Client: The target is a transcription activator effector binding protein from Alcanivoracaceae.

Target sequence: MTEPRVVKQPGRIIAGIQIRTSNELEMRPDDARIPRLWQSFESEKLNEVIPDKAAGSPVYGVYTEYSNGVDGEYSVLAGVEVTDEAKVPEDYVTAVLNAGDYLVFEGQGQLDKIVPETWARVWAYFESADAPERTFETDYEIYESTDKVTLYVGIR

Starting binder: SMLEKVKELLNKAADKAEEKYPGAEAPPDFLMKFRYVQSILVRNEEEPDEEELEEAYRYLEEFYKKLQ

This is the structural model for those sequences.
């Protein structure tokens, strides 16, 4: 397992579509919400149509509003960075990514497989006694290409 | 159909995981394996790709055996 690096990230505003879910819901095909969120994001071409998209923005997956860390509910937003929240139509949801320190985990390969596998590495890392404390404020994934994902996990 | 077979096995795996790890105690890497298979199911609902679904089924079978 490659040791993740720590980086400092600025705050950002991400706009898109959002669902509320839990890991328990995601285990069941009839209850899982994350795969349909991404299907909607792609079918509605939100990467292309969200107004005020920041130049060069990658696609973001944002995890926020944790009710009880990994055991509770959380919100997932699929979107892009915008520069002025006021210019985003009310039909879209916005989230503010907290400025702060993040652990970075990278995955490369077939996205359907490497995104969940990269999250599994995150969870395994944070089971270690040496791991820093997660904030559970904002965590996010960046899709920079068709075969690469980068995860940013907030730490104290 | 192969789609239905994958979905059925996924539900069986979820049942077994809940039995083995009551409540929300399932190991996180199991949850990520479920999410991978879920993404395949959603992508294949309207125009199924039989080869992709068979691969997902074999992946899920291997995982299910480890739940035993």
């Amino acid at each position: 397992m490659t040791e993740p690096r720590v980086v400092k990230q600025p705050g950002r505003i991400i706009a898109g579509i959002q669902i509320r879910t839990s890991n328990e819901l995601e285990m069941r095909p009839d209850d899982a919400r994350i795969p349909r969120l991404w299907q909607s994001f792609e079918s509605e071409k939100l990467n292309e149509v969200i107004p005020d998209k920041a130049a060069g923005s990658p696609v973001y997956g944002v995890y926020t509003e944790y009710s009880n860390g990994v055991d509770g509910e959380y919100s997932v937003l699929a979107g892009v960075e915008v520069t002025d929240e006021a210019k985003v139509p009310e039909d879209y949801v916005t989230a503010v990514l907290n400025a702060g320190d993040y652990l970075v985990f990278e995955g490369q390969g077939q996205l359907d497989k490497i995104v969940p596998e990269t999250w599994a590495r995150v969870w395994a890392y944070f089971e270690s006694a040496d791991a820093p404390e997660r904030t559970f404020e904002t965590d996010y994934e960046i899709y920079e290409s068709t075969d690469k994902v980068t995860l940013y996990v907030g730490i104290r | 159909s192969m789609l239905e077979k994958v979905k059925e096995l996924l539900n069986k795996a979820a049942d077994k995981a809940e039995e083995k790890y009551p409540g929300a105690e399932a190991p996180p890497d199991f949850l990520m394996k479920f999410r991978y298979v879920q993404s395949i199911l959603v992508r294949n609902e309207e125009e199924p790709d039989e080869e992709e679904l068979e691969e997902a089924y074999r992946y899920l079978e291997e995982f299910y055996k480890k739940l035993q």

Consultant: All structures and binding outcomes here are computed predictions, with nothing measured.

Client: What does A24P do? This binder loop alanine only grazes target D71.

Consultant: Predicted binding is essentially unchanged, so the starting design remains the incumbent. Proline rests against target D71, apparently adding little.

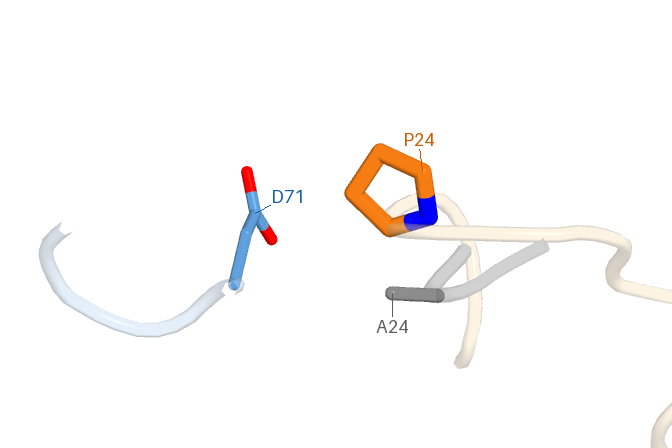
A24P near target D71, with the old binder overlaid on the new pose (old side chain gray, new orange, target residues blue). Here and below, any dashes link polar atoms that lie close in one sampled model; the text goes by what most predictions agree on, which may be fewer bonds.

Client: And E18D, in helix 1? The glutamate forms a salt bridge with target R28 but lies near negatively charged target E24.

Consultant: The mutant is predicted to bind about as tightly, so E18 stays. Shorter aspartate keeps the bridge and avoids the like charge, without evident benefit.

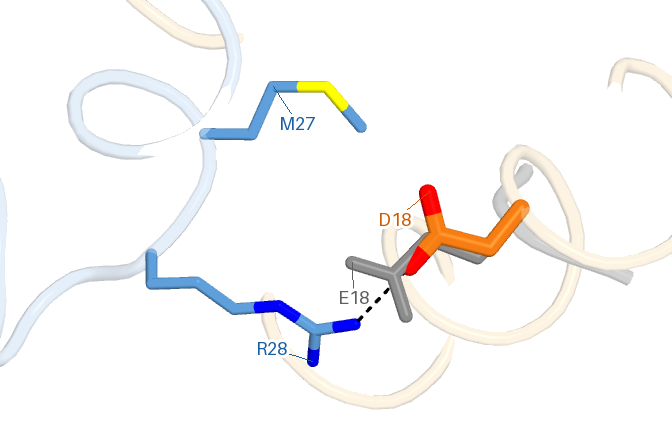
E18D beside target M27 and R28.

Client: What about A14R, D15L, L31E and S39A together? A14 touches target R28, and D15 pairs with its charge. In helix 2, L31 contacts target N23, M27 and W123, while S39 skims target P35 and D112.

Consultant: Predicted binding is far weaker, and the incumbent stands. No reliable pose emerges. Putting charge on a greasy patch and removing a salt bridge are plausible causes, though neither is isolated.

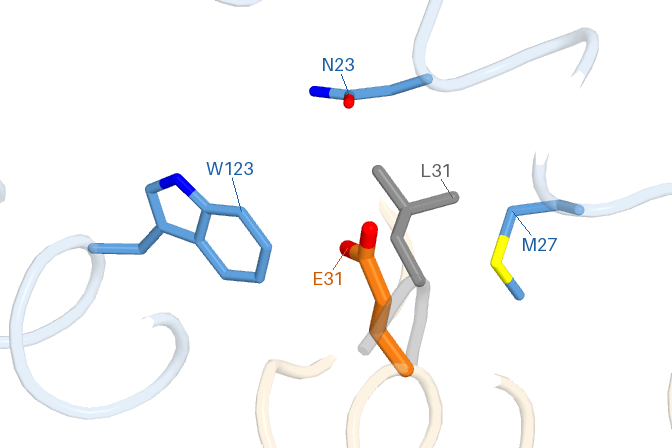
L31E among target N23, M27 and W123.

Client: How does R43A fare? This helix 2 arginine forms a salt bridge with target D112.

Consultant: Predicted binding holds level, and R43 stays. Alanine makes no lasting contact, while binder V42 picks up target R36. The bridge seems dispensable.

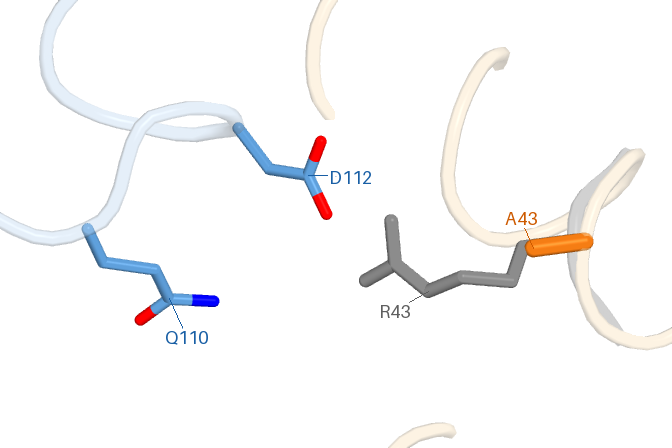
R43A near target Q110 and D112.

Client: And S39L, where serine skims target P35 and D112?

Consultant: This mutant is predicted to bind more tightly and becomes the incumbent. Leucine settles against target P35, and binder V42 reaches target R36. Added nonpolar contact may explain the gain.

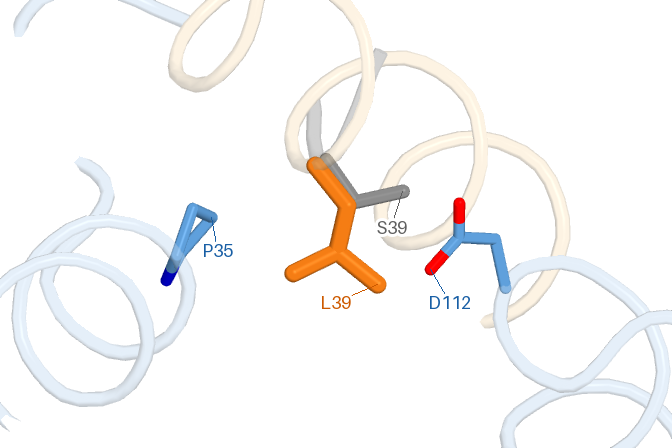
S39L with target P35 and D112.

Client: What of L10F? This helix 1 leucine leans on target P29.

Consultant: Predicted binding is weaker, so leucine stays. The ring touches target M27 and P29, but hydrogen bonds vanish between binder Q38 and the target M27 backbone, and between binder V42's backbone and target Q39. The bulk probably shifts the binder.

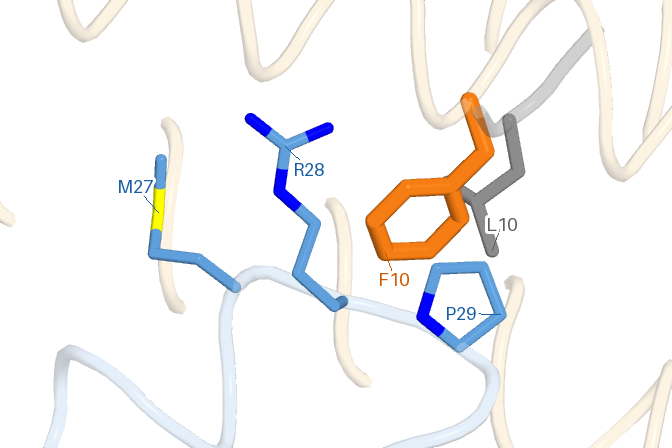
L10F beside target M27, R28 and P29.

Client: And M32W, in helix 2? Methionine lies against target P116, W119, A120 and W123.

Consultant: There is little change in predicted binding, and M32 stays. Tryptophan covers the same residues, but binder L31 loses target M27 and W123, and binder Q38 loses its bond to target M27. Those losses may offset the larger surface.

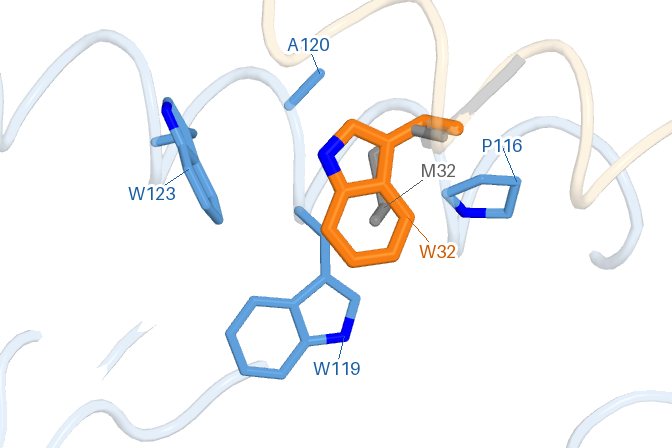
M32W against target P116, W119, A120 and W123.

Client: Suppose L10Y, N11F, L39H and V42Y come together? L10 and N11 touch target P29, and N11 hydrogen-bonds to target R28. L39 and V42 share target P35, with V42 also meeting target R36 and Q39.

Consultant: That mutant is predicted to bind far more weakly and is dropped. Its placement is uncertain. Several new rings could crowd the interface, but no single edit can be blamed.

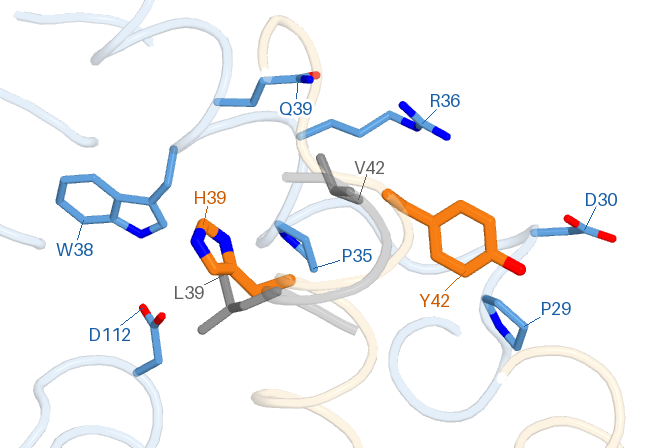
V42Y and L39H overlaid on the earlier design's pose, near target P35, R36 and Q39.

Client: What about N11A with E45Q? N11 bonds to target R28, and binder loop residue E45 forms a salt bridge with target R36.

Consultant: Predicted binding is weaker, so neither is kept. Alanine merely brushes target P29, glutamine finds no steady partner, and binder K7 loses its bridge to target D30. Lost polar contacts are the likely cost, though either edit could be responsible.

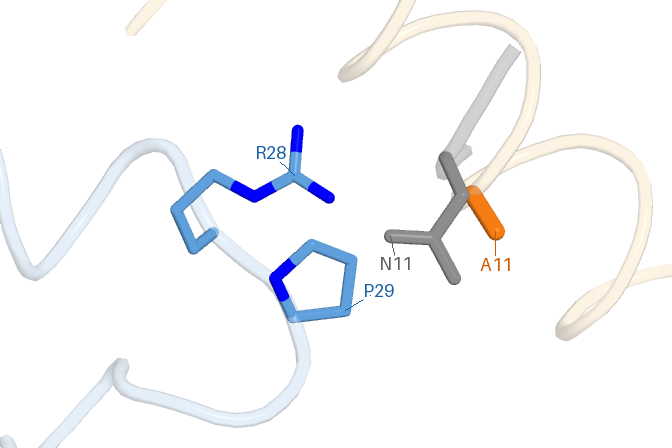
N11A beside target R28 and P29.

Client: And Q38N? This helix 2 glutamine hydrogen-bonds to the backbone of target E26 and M27.

Consultant: Predicted binding is stronger, making this the incumbent. Asparagine keeps the bond to target E26 and touches target A32, while binder L39 gains target D112. The shorter amide may fit this stretch of backbone more comfortably.

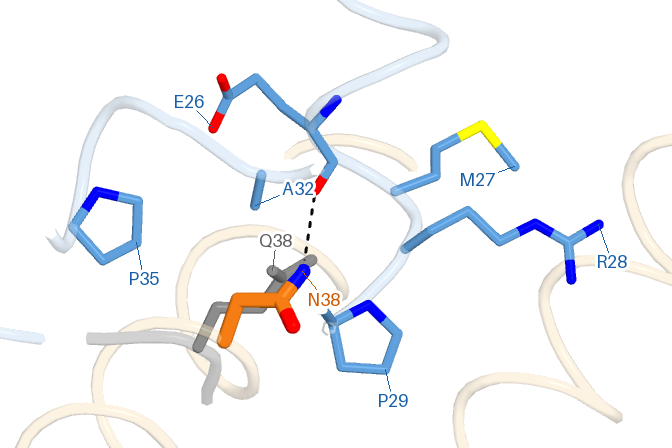
Q38N with target E26, M27 and A32.

Client: How about E18K, L31P, M32S and N38Y? E18 pairs with target R28, L31 touches target M27 and W123, M32 covers target P116, A120 and W123, and N38 bonds to target E26.

Consultant: The incumbent stays, as predicted binding is far weaker, with no dependable pose. Proline may distort helix 2, serine sheds hydrophobic surface, and tyrosine may be too large, but these effects cannot be separated.

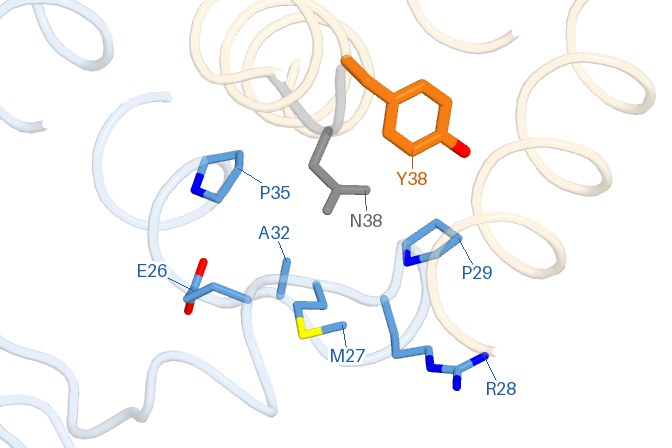
N38Y overlaid on the earlier design's pose, near target E26, M27, P29 and A32.

Client: What does L10A do, given leucine's contact with target P29?

Consultant: The mutant is predicted to bind more tightly and takes over. Alanine still touches target P29, now joined by binder N38 and L41. Binder R35 gains a hydrogen bond to target Y63, although binder N11 loses its bonds to target R28. Considering phenylalanine's result too, a small residue probably lets the helices seat better.

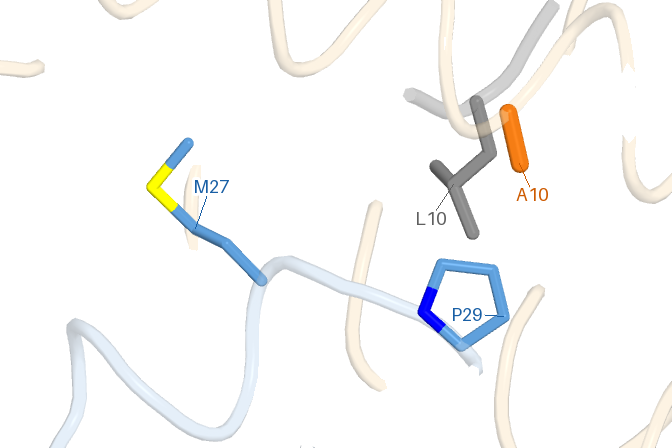
L10A near target M27 and P29.

Client: And L39A with R43K? Leucine contacts target P35 and D112, and arginine pairs with that same aspartate.

Consultant: Predicted binding is stronger, and both edits carry forward. Lysine preserves the salt bridge, while alanine only grazes leucine's former partners. The contacts don't explain the gain, but leucine is evidently not essential in this setting.

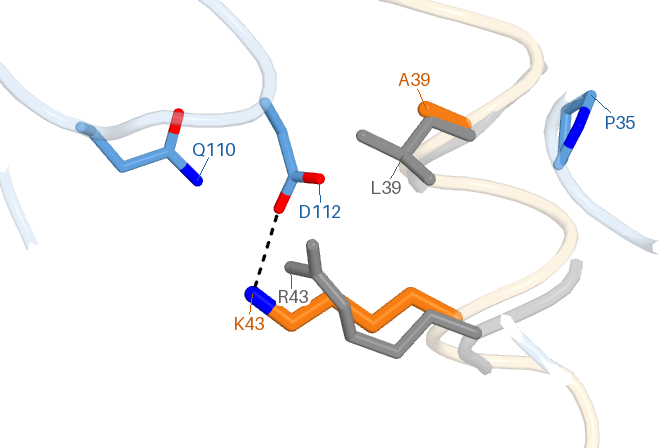
L39A and R43K with target P35, Q110 and D112.

Client: What about N38H? Asparagine now bonds to the backbone of target E26 and M27 and touches target P29 and A32.

Consultant: This mutant is predicted to bind more weakly, so N38 stays. Histidine touches target M27, R28, P29 and A32 but hydrogen-bonds only to target E26, and binder L41 loses target P29. A ring seems to fit less well than a compact amide.

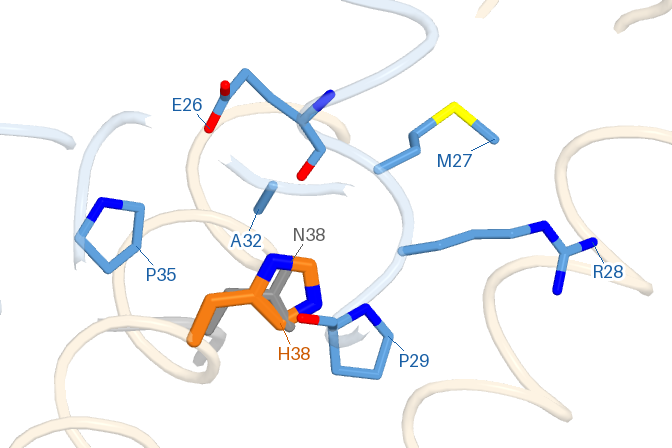
N38H among target E26, M27, R28, P29 and A32.

Client: How do E18K, A26I, P28V and L41A fare together? E18 pairs with target R28 near target E24, and binder loop residue A26 has no steady partner. In helix 2, P28 touches target W123 and L41 touches target P29.

Consultant: Predicted binding is stronger, and all enter the incumbent. Lysine bridges to target E24, though it sits near positive target R28. Isoleucine reaches target M27, valine keeps target W123, and alanine scarcely meets target P29. Binder N11 regains a bond to target R28. The new hydrophobic contact may help, but no edit earns the credit alone.

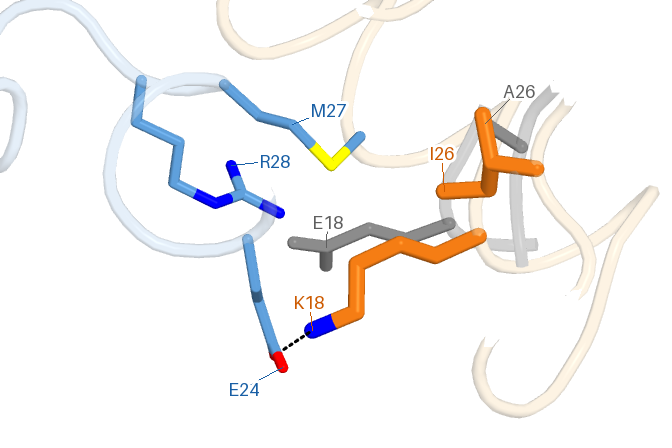
E18K and A26I with target E24, M27 and R28.

Client: And D29W? This helix 2 aspartate only brushes target A120.

Consultant: Predicted binding is weaker, so D29 stays. Tryptophan makes the same faint contact, which leaves the loss unexplained.

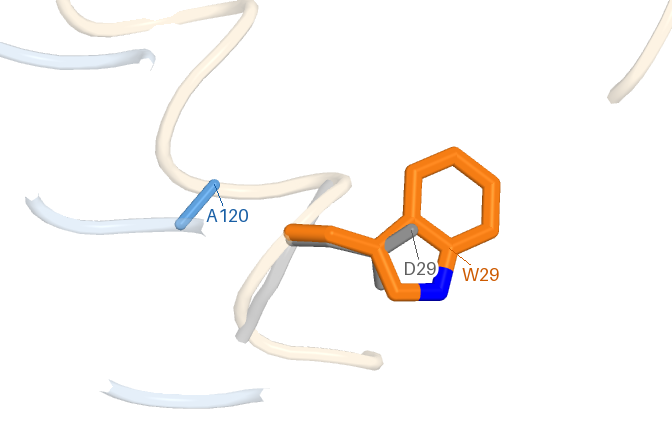
D29W near target A120.

Client: Which design is best overall?

Consultant: The incumbent, carrying L10A, E18K, A26I, P28V, Q38N, S39A, L41A and R43K. It is predicted to bind far more tightly than the start, with a confidently modelled interface.

Final binder: SMLEKVKELANKAADKAKEKYPGAEIPVDFLMKFRYVNAIAVKNEEEPDEEELEEAYRYLEEFYKKLQ

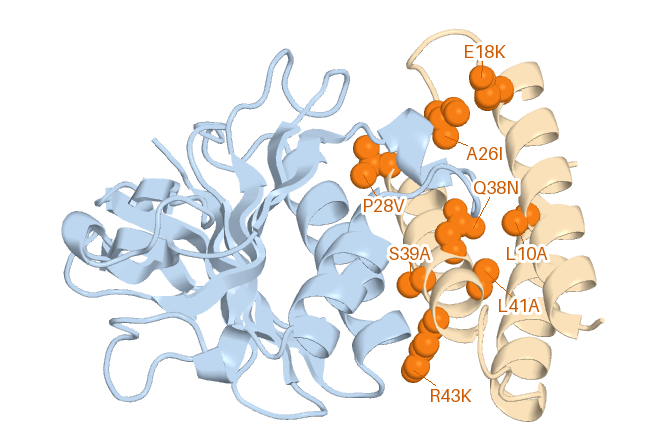
The final complex, with the target pale blue, the binder pale orange and side chains differing from the start as orange spheres.

Client: What does this target want from a binder?

Consultant: The predictions favor a close fit around target E26 through P29, with a small residue at binder position 10 and a short amide at 38 to bond with the target backbone. They favor hydrophobic side chains at binder 26, 31 and 34 against target M27, and at binder 28 and 32 along the target helix from P116 to W123. Binder V42 covers target P35 and R36.

Polar partners complete the modelled interface: binder K7 with target D30, binder N11 and D15 with target R28, binder R35 with target Y63, and binder E45 with target R36. None of these is tested alone. Binder positions 18, 39 and 43 appear more tolerant.

The predictions discourage rings at binder 10 or 38, tryptophan at 29, and giving up N11 and E45 together. Charge or proline at binder 31 also looks risky, though that evidence comes only from combined edits.